# Fitting an antibody to a charged helical site on a DUF3291 protein

How can a binder cover nonpolar side chains while also satisfying the positive and negative charges around them? That is the problem at this mostly helical site on a DUF3291 domain-containing protein from Bacillales, where leucine, methionine and tryptophan lie among arginine, lysine and glutamate.

Target sequence: MFISVTRLHLSGKRKLPGFSLHTLRSTIQLKKAPGLKFSSFNKEGWTTFWTLTVWENKEMMRNYRNTGHHLEAMKASWKLADELEYIHWESGNIPIWDECKRKLHAEYGRG

Starting antibody Fv: VH: QITLKESGPTLVKPTQTLTLTCTFSGFSLKNIYVAISWIRQPPGKALEWLASIYSDDYKVYNPSLKSRLTVTKDTSKNQVVLTMTNMDPVDTATYYCARLDYGKIHYWGQGTLVTVSS VL: DIQMTQSPSSLSTSVGDRVTITCRASQDISNLLAWYQQKPGKAPKLLIYDASNLESGVASRFSGSGSGTDFTFTISSLQPEDVATYFCQQTYTAPITFGQGTKLEIK

Computed backbone of the complex, before any changes:
Amino acid sequence: MFISVTRLHLSGKRKLPGFSLHTLRSTIQLKKAPGLKFSSFNKEGWTTFWTLTVWENKEMMRNYRNTGHHLEAMKASWKLADELEYIHWESGNIPIWDECKRKLHAEYGRG
Amino acid sequence: QITLKESGPTLVKPTQTLTLTCTFSGFSLKNIYVAISWIRQPPGKALEWLASIYSDDYKVYNPSLKSRLTVTKDTSKNQVVLTMTNMDPVDTATYYCARLDYGKIHYWGQGTLVTVSS
Amino acid sequence: DIQMTQSPSSLSTSVGDRVTITCRASQDISNLLAWYQQKPGKAPKLLIYDASNLESGVASRFSGSGSGTDFTFTISSLQPEDVATYFCQQTYTAPITFGQGTKLEIK
Repeated sequence: MFISVTRLHLSGKRKLPGFSLHTLRSTIQLKKAPGLKFSSFNKEGWTTFWTLTVWENKEMMRNYRNTGHHLEAMKASWKLADELEYIHWESGNIPIWDECKRKLHAEYGRG
Repeated sequence: QITLKESGPTLVKPTQTLTLTCTFSGFSLKNIYVAISWIRQPPGKALEWLASIYSDDYKVYNPSLKSRLTVTKDTSKNQVVLTMTNMDPVDTATYYCARLDYGKIHYWGQGTLVTVSS
Repeated sequence: DIQMTQSPSSLSTSVGDRVTITCRASQDISNLLAWYQQKPGKAPKLLIYDASNLESGVASRFSGSGSGTDFTFTISSLQPEDVATYFCQQTYTAPITFGQGTKLEIK
């Protein structure tokens, strides 16, 4: 399975309404995406958001990533967020959030 | 200054394979939401997207032409190469190399006319 | 595939007139639509992106509106240099598809 984890930090709380709309639209697209095996969201405080998605393969994740409402959300992210980090790996198991966060922080030197 | 330029043959015989090279400058292909795209326009007709290649080697092809198309990149040379097999006179068109940025195409090459004729 | 149907196919009008061109998508594409101007022998020029955003350096007489399936491109006061073919493009999903174009001429 192909694992994708994203961490996004909003530049301020006033960005929440715009972020929430993009997140809603992207989630609708995500639930219909071919090859999606699992998804989970995690919130840290008011402005830090984690997304875990698990895919049959990398190409199905990339198709979701670069189309539709998710593409629109990524275009908007430079106006909404001051941090956008991501990590990918292959695994036979769906990871728990502690593993996801540990791996991403290690990738960005916060080990 | 960002530029893209198409190069390759301007005359191809039916059944032959077309190979076009896009050489770009003024940027590196690093953003996973930015692609180098190939788009063609037959004389007097609508534009038709052929293929895109992203910085992480994600490739997307027009499904009506997928069996005939291959797109590759050489990031050290800032080049993207399109190969189209089994050319036919209906494939006569101006072929553009363009940069696709988050769904928009601000940067286009000048285009190259490829004529397919015996 | 998402079909882009553009109307009219050609239009002849006078300098100073308001010009309206429409583009209809065969399915909801949110606001992921661009408008281009193409003069003979030249590559297309981006005018409008995300349905309504004016590209940098483009004259303010050009505007766009719409979302979902129905989109409109407007030139508020036609100028002589606006003689060109105009077309829309969706970027919601692959394959990326274009309208067939509207040839704009001055009477």

Binder residues carry the prefix HC (heavy chain) or LC (light chain), and residues without a prefix belong to the target. Numbering runs sequentially along each chain and follows no antibody scheme. All structures and outcomes here are predictions, with no affinity measurements behind them. Each variant is built on and compared with the incumbent, the best design so far.

## HC D57I + HC Y102K

HC Asp57 in CDR-H2 only grazes Arg62, while HC Tyr102 in CDR-H3 rests against Leu71, Met74 and Lys75. What happens when they become isoleucine and lysine?

Result: The variant is far less likely to bind, by the model, and has no reliable pose. Trading a ring for a positive charge beside Lys75 is a plausible cause, although the two replacements are not separated.

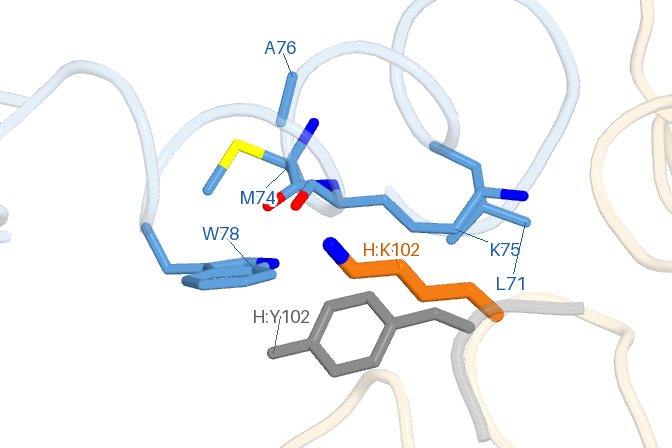
HC Y102K overlaid on the incumbent's pose near Leu71, Met74, Lys75 and Trp78, with the old side chain gray, the new one orange and target residues blue. The close-ups each come from a single predicted structure, whose polar contacts are dashed; the text follows the consensus of the predictions, so the two can differ.

## HC Y102F + LC N31S

Phenylalanine keeps the ring that HC Tyr102 lays on Leu71, Met74 and Lys75 but drops its hydroxyl. Serine replaces LC Asn31, a CDR-L1 residue without a steady target contact. How does the pair fare?

Result: Predicted binding is far less likely, and no dependable pose emerges. The hydroxyl may matter, or LC Asn31 may support its loop; the contacts do not settle this.

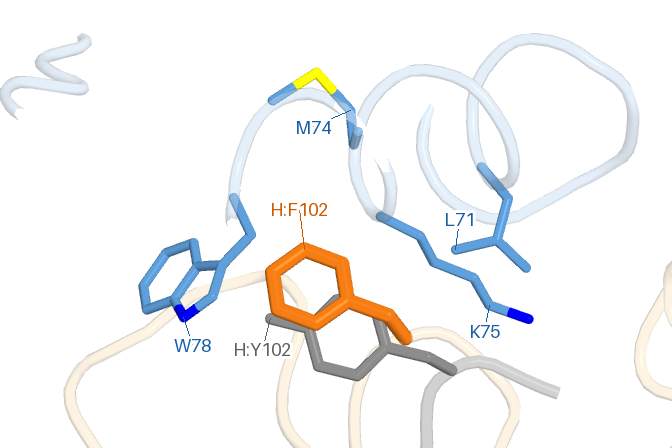
HC Y102F beside Leu71, Met74, Lys75 and Trp78.

## HC I32W + HC D56Y

HC Ile32 in CDR-H1 touches Arg65 and Tyr86 and makes a backbone hydrogen bond to Asn66. HC Asp56 in CDR-H2 forms salt bridges with Arg62 and Arg65. What do large aromatics do at both positions?

Result: The model finds binding far less likely and cannot place the antibody confidently. Lost charge pairing, crowding by tryptophan, or both could be responsible.

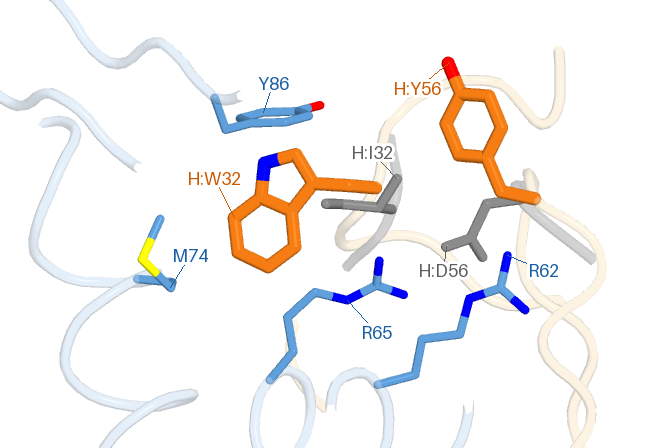
HC I32W + HC D56Y overlaid on the incumbent's pose, with Arg62, Arg65, Met74 and Tyr86.

## LC T91G

LC Thr91 in CDR-L3 makes only glancing contact with Leu71. What follows from removing its side chain?

Result: This variant is more likely to bind, by the model, and becomes the incumbent. LC Gly91 still just brushes Leu71, while HC Tyr102 loses contact with Met74 and LC Leu32 with Gly68. These contacts do not explain the gain, though glycine may let the loop settle more comfortably.

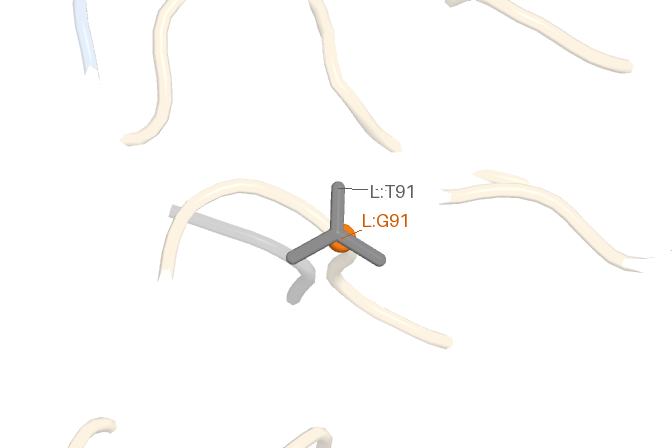
LC T91G, with no target residue near enough to draw.

## LC L32Y

LC Leu32 in CDR-L1 lies against Glu72. How does the larger tyrosine compare?

Result: It is predicted to be far less likely to bind, with no trustworthy pose. The rigid ring may not fit the space that leucine occupies.

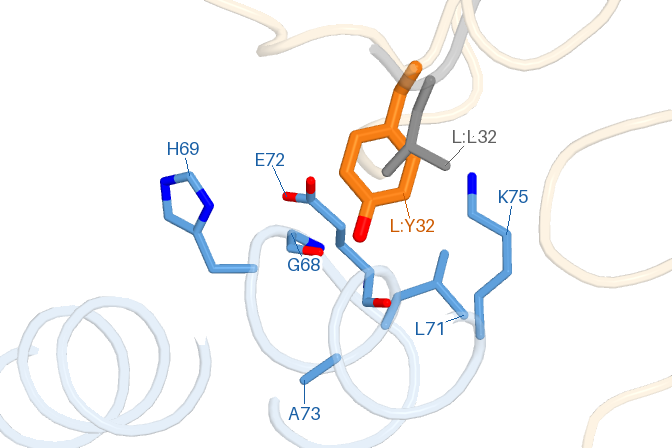
LC L32Y overlaid on the incumbent's pose near Gly68, His69, Glu72 and Lys75.

## HC Y54N + LC L32S

HC Tyr54 in CDR-H2 touches Asn66, and LC Leu32 touches Glu72. What if both become smaller polar residues?

Result: Binding becomes far less likely in the model, and the pose is uncertain. Either replacement could remove useful packing surface.

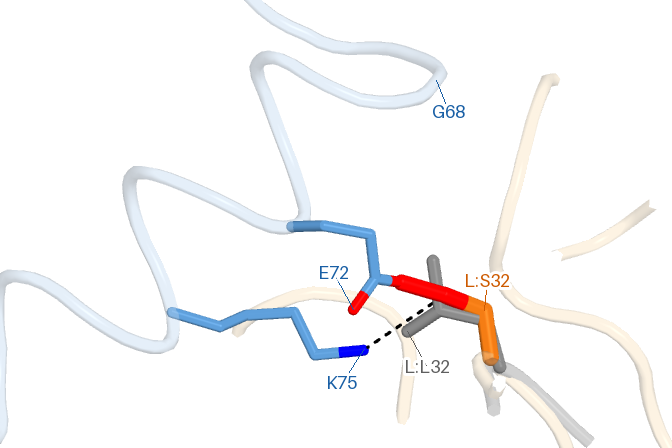
LC L32S with Gly68, Glu72 and Lys75.

## HC D56Y + HC G103I

Tyrosine replaces HC Asp56, the partner of Arg62 and Arg65. Isoleucine replaces HC Gly103, which skims Leu71 from CDR-H3. What is the effect?

Result: The model rates the variant far less likely to bind and finds no firm pose. Both variants containing HC D56Y fare badly, which suggests that the salt bridges matter. Neither isolates it, however, and isoleucine could also distort CDR-H3.

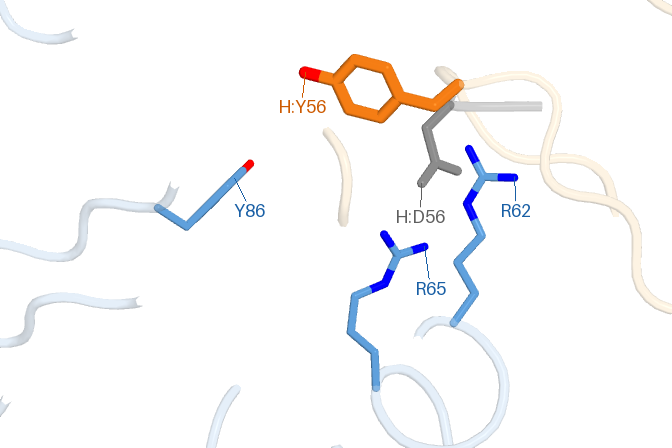
HC D56Y overlaid on the incumbent's pose beside Arg62, Arg65 and Tyr86.

## LC S30D

LC Ser30 in CDR-L1 hydrogen-bonds to Glu72. How does aspartate serve in its place?

Result: By the model, it makes binding far less likely and leaves the pose unresolved. Serine can donate a hydrogen bond to glutamate, whereas a charged aspartate cannot and probably repels it.

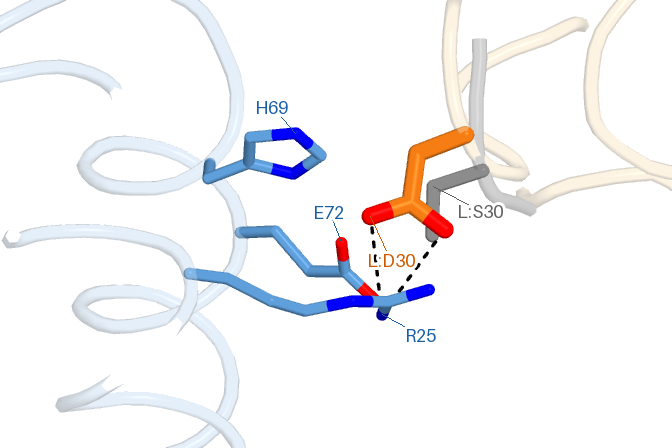
LC S30D near Arg25, His69 and Glu72.

## HC Y33K

HC Tyr33 in CDR-H1 spreads across Arg65, Asn66, Leu71 and Met74. What does lysine do here?

Result: The variant is far less likely to bind, by the model, and gives no convincing complex. A flexible cation probably covers this patch poorly and may be repelled by Arg65.

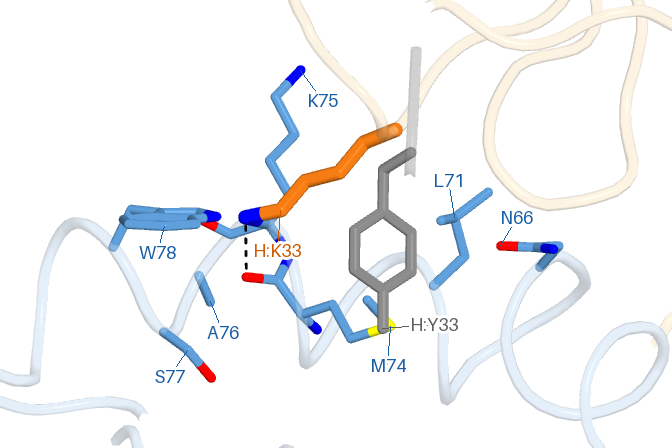
HC Y33K with Asn66, Leu71, Met74, Lys75 and Trp78.

## HC Y54N

Asparagine replaces HC Tyr54, the ring beside Asn66, this time with LC Leu32 intact. How does it fare alone?

Result: Computed binding is far less likely, again without a secure pose. This replacement is thus damaging by itself, and the effect of LC L32S remains unknown. The ring may brace neighbouring loops as well as touch Asn66.

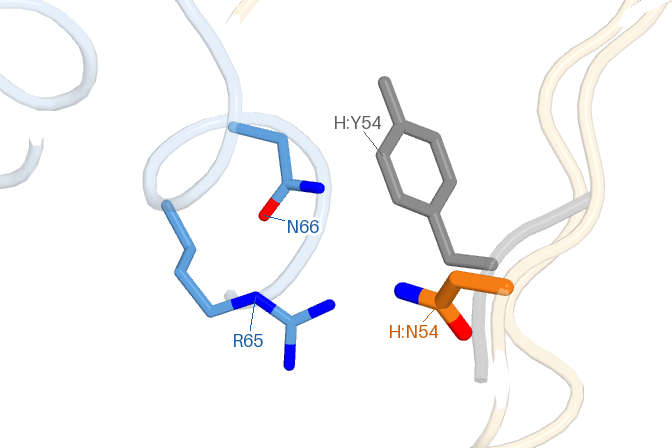
HC Y54N overlaid on the incumbent's pose near Arg65 and Asn66.

## HC K104T

HC Lys104 in CDR-H3 sits just within reach of Lys75. What happens with a short, neutral threonine?

Result: The model judges binding more likely, so HC K104T joins LC T91G in the incumbent. Contact with Lys75 stays marginal. The gain may come from removing a positive charge near the target's lysine.

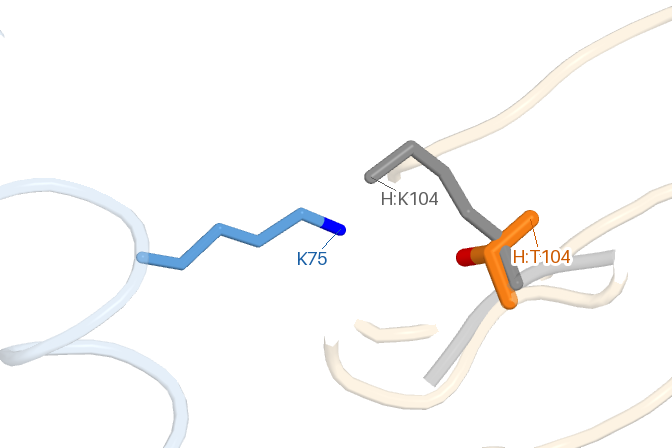
HC K104T beside Lys75.

## HC Y102M

In this incumbent, HC Tyr102 lies on Leu71, Met74 and Lys75. How does flexible, nonpolar methionine compare?

Result: It is far less likely to bind, by the model. HC Met102 keeps those contacts, reaches Trp78 and makes a backbone hydrogen bond to Lys75. Elsewhere, packing is lost between HC Tyr33 and Asn66, HC Asp56 and Arg62, and HC Tyr58 and Asn63. The ring may therefore help seat the whole heavy chain.

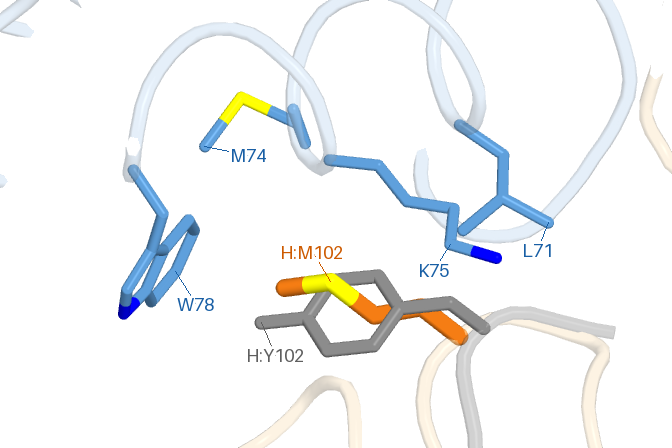
HC Y102M among Leu71, Met74, Lys75 and Trp78.

## LC D50S

LC Asp50 in CDR-L2 leans on Lys75 and forms a salt bridge with it. What changes with serine?

Result: Binding is less likely in the model. LC Ser50 hydrogen-bonds to Lys75, and HC Thr104 now does too, but these neutral partners apparently do not make up for the lost charge pair.

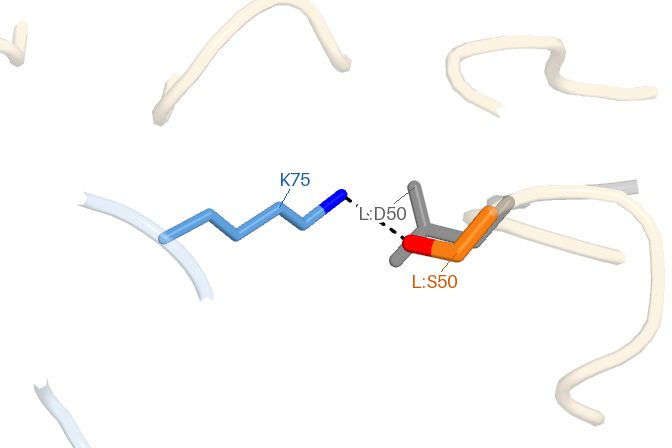
LC D50S beside Lys75.

## HC Y33L

Leucine puts a branched aliphatic group where HC Tyr33 meets Arg65, Asn66, Leu71 and Met74. How does that affect the design?

Result: The model makes it far less likely to bind. HC Leu33 touches Asn66, Leu71 and Met74 but misses Arg65. A broad, flat ring seems necessary to span the whole patch.

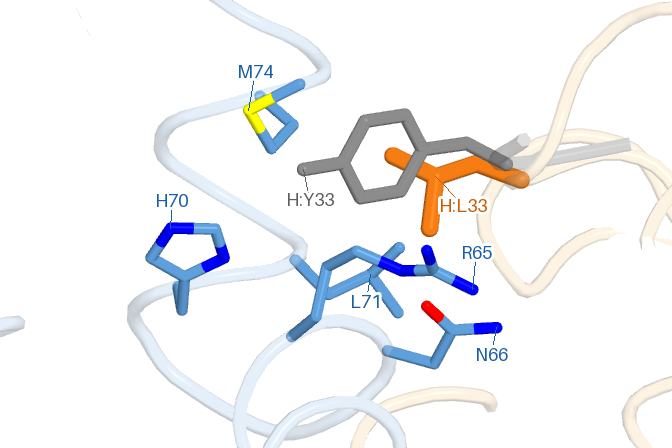
HC Y33L with Arg65, Asn66, His70, Leu71 and Met74.

## LC S30D on the HC K104T background

LC Ser30 still hydrogen-bonds to Glu72. What does aspartate do now that the incumbent carries HC Thr104?

Result: Once more, predicted binding is far less likely. This time there is a pose to inspect: LC Asp30 forms a salt bridge with Arg25 and a hydrogen bond to His69, but sits close to Glu72, and HC Asp56 loses its packing against Arg62. Repulsion from Glu72 probably outweighs the new bonds.

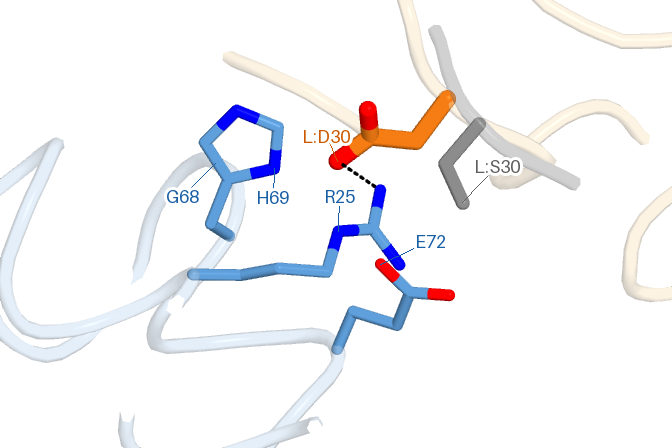
LC S30D with Arg25, Gly68, His69 and Glu72.

## HC Y33F + LC Y92W

Phenylalanine replaces HC Tyr33 over Arg65, Asn66, Leu71 and Met74. Tryptophan replaces LC Tyr92 in CDR-L3, which covers Gly68 and His69, hydrogen-bonds to His69 and shares a backbone-to-backbone hydrogen bond with Gly68. How do these rings fare?

Result: The variant is more likely to bind, by the model, and both replacements enter the incumbent. HC Phe33 keeps the same packing partners. LC Trp92 retains the packing and the backbone bond but lacks the hydrogen bond to His69. Burying phenylalanine may cost less, or tryptophan may cover its patch better; neither can be credited alone.

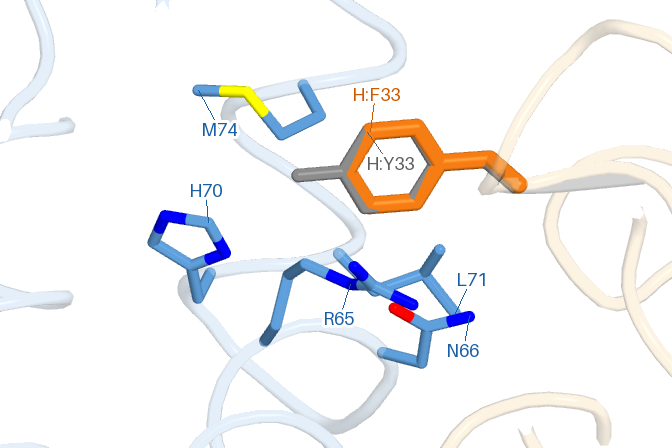
HC Y33F against Arg65, Asn66, His70, Leu71 and Met74.

## HC Y102F + LC W92Y

Besides touching Leu71, Met74 and Lys75, HC Tyr102 now makes a backbone hydrogen bond to Lys75 and a hydrogen bond to Trp78. LC Trp92 covers Gly68 and His69. What if the first becomes phenylalanine and the second returns to tyrosine?

Result: The model finds binding less likely, and the incumbent stays. HC Phe102 keeps its packing and touches Trp78 but loses both hydrogen bonds, while HC Phe33 also reaches Trp78. LC Tyr92 holds Gly68 but not His69. Losses at either replaced position could explain the decline.

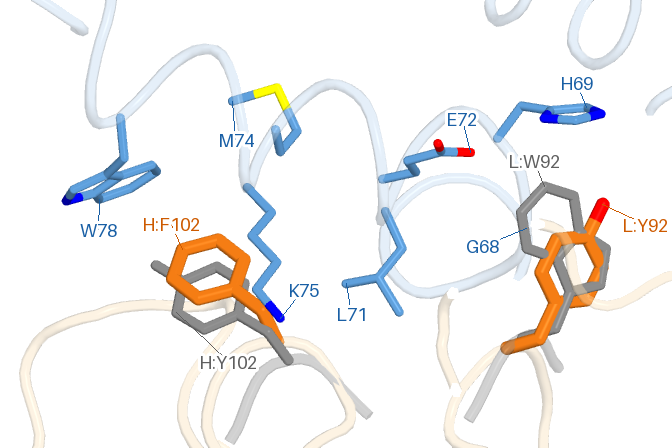
HC Y102F + LC W92Y with Gly68, His69, Leu71, Met74, Lys75 and Trp78.

## What this target wants from a binder

The best design carries HC Y33F + HC K104T + LC T91G + LC Y92W. By the model, it is far more likely to bind than the start, and its interface is predicted with confidence.

Final sequence: VH: QITLKESGPTLVKPTQTLTLTCTFSGFSLKNIFVAISWIRQPPGKALEWLASIYSDDYKVYNPSLKSRLTVTKDTSKNQVVLTMTNMDPVDTATYYCARLDYGTIHYWGQGTLVTVSS VL: DIQMTQSPSSLSTSVGDRVTITCRASQDISNLLAWYQQKPGKAPKLLIYDASNLESGVASRFSGSGSGTDFTFTISSLQPEDVATYFCQQGWTAPITFGQGTKLEIK

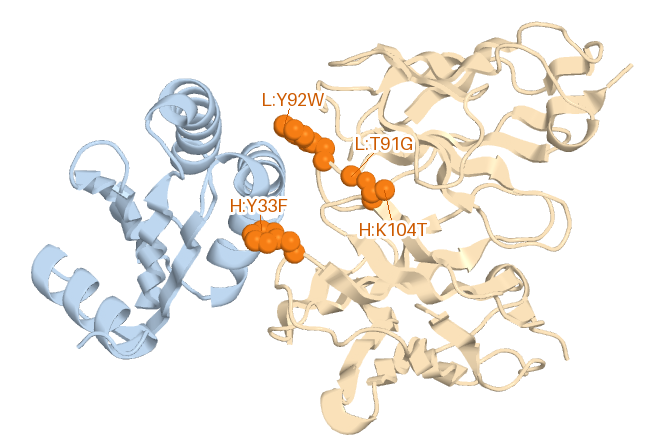
The final complex, with the target pale blue, the binder pale orange and side chains that differ from the start as orange spheres.

The predictions favor aromatic rings over Leu71 and Met74: phenylalanine or tyrosine at HC 33, extending to Arg65, and tyrosine at HC 102, which can hydrogen-bond to Trp78. LC Trp92 covers Gly68 and His69, while HC Ile32, HC Tyr58 and LC Thr93 line the stretch from Arg62 to Thr67.

Around that core, they favor complementary polar partners: aspartate at HC 56 for Arg62 and Arg65, aspartate at LC 50 for Lys75, and neutral serine at LC 30 for Glu72. Positions outside the main final contacts matter too, with tyrosine preferred at HC 54, threonine at HC 104, leucine at LC 32 and glycine at LC 91.

The predictions argue against placing like charges near Glu72 or Lys75, and against exchanging the central rings for aliphatic or charged side chains, even when the replacement keeps most of the same contacts.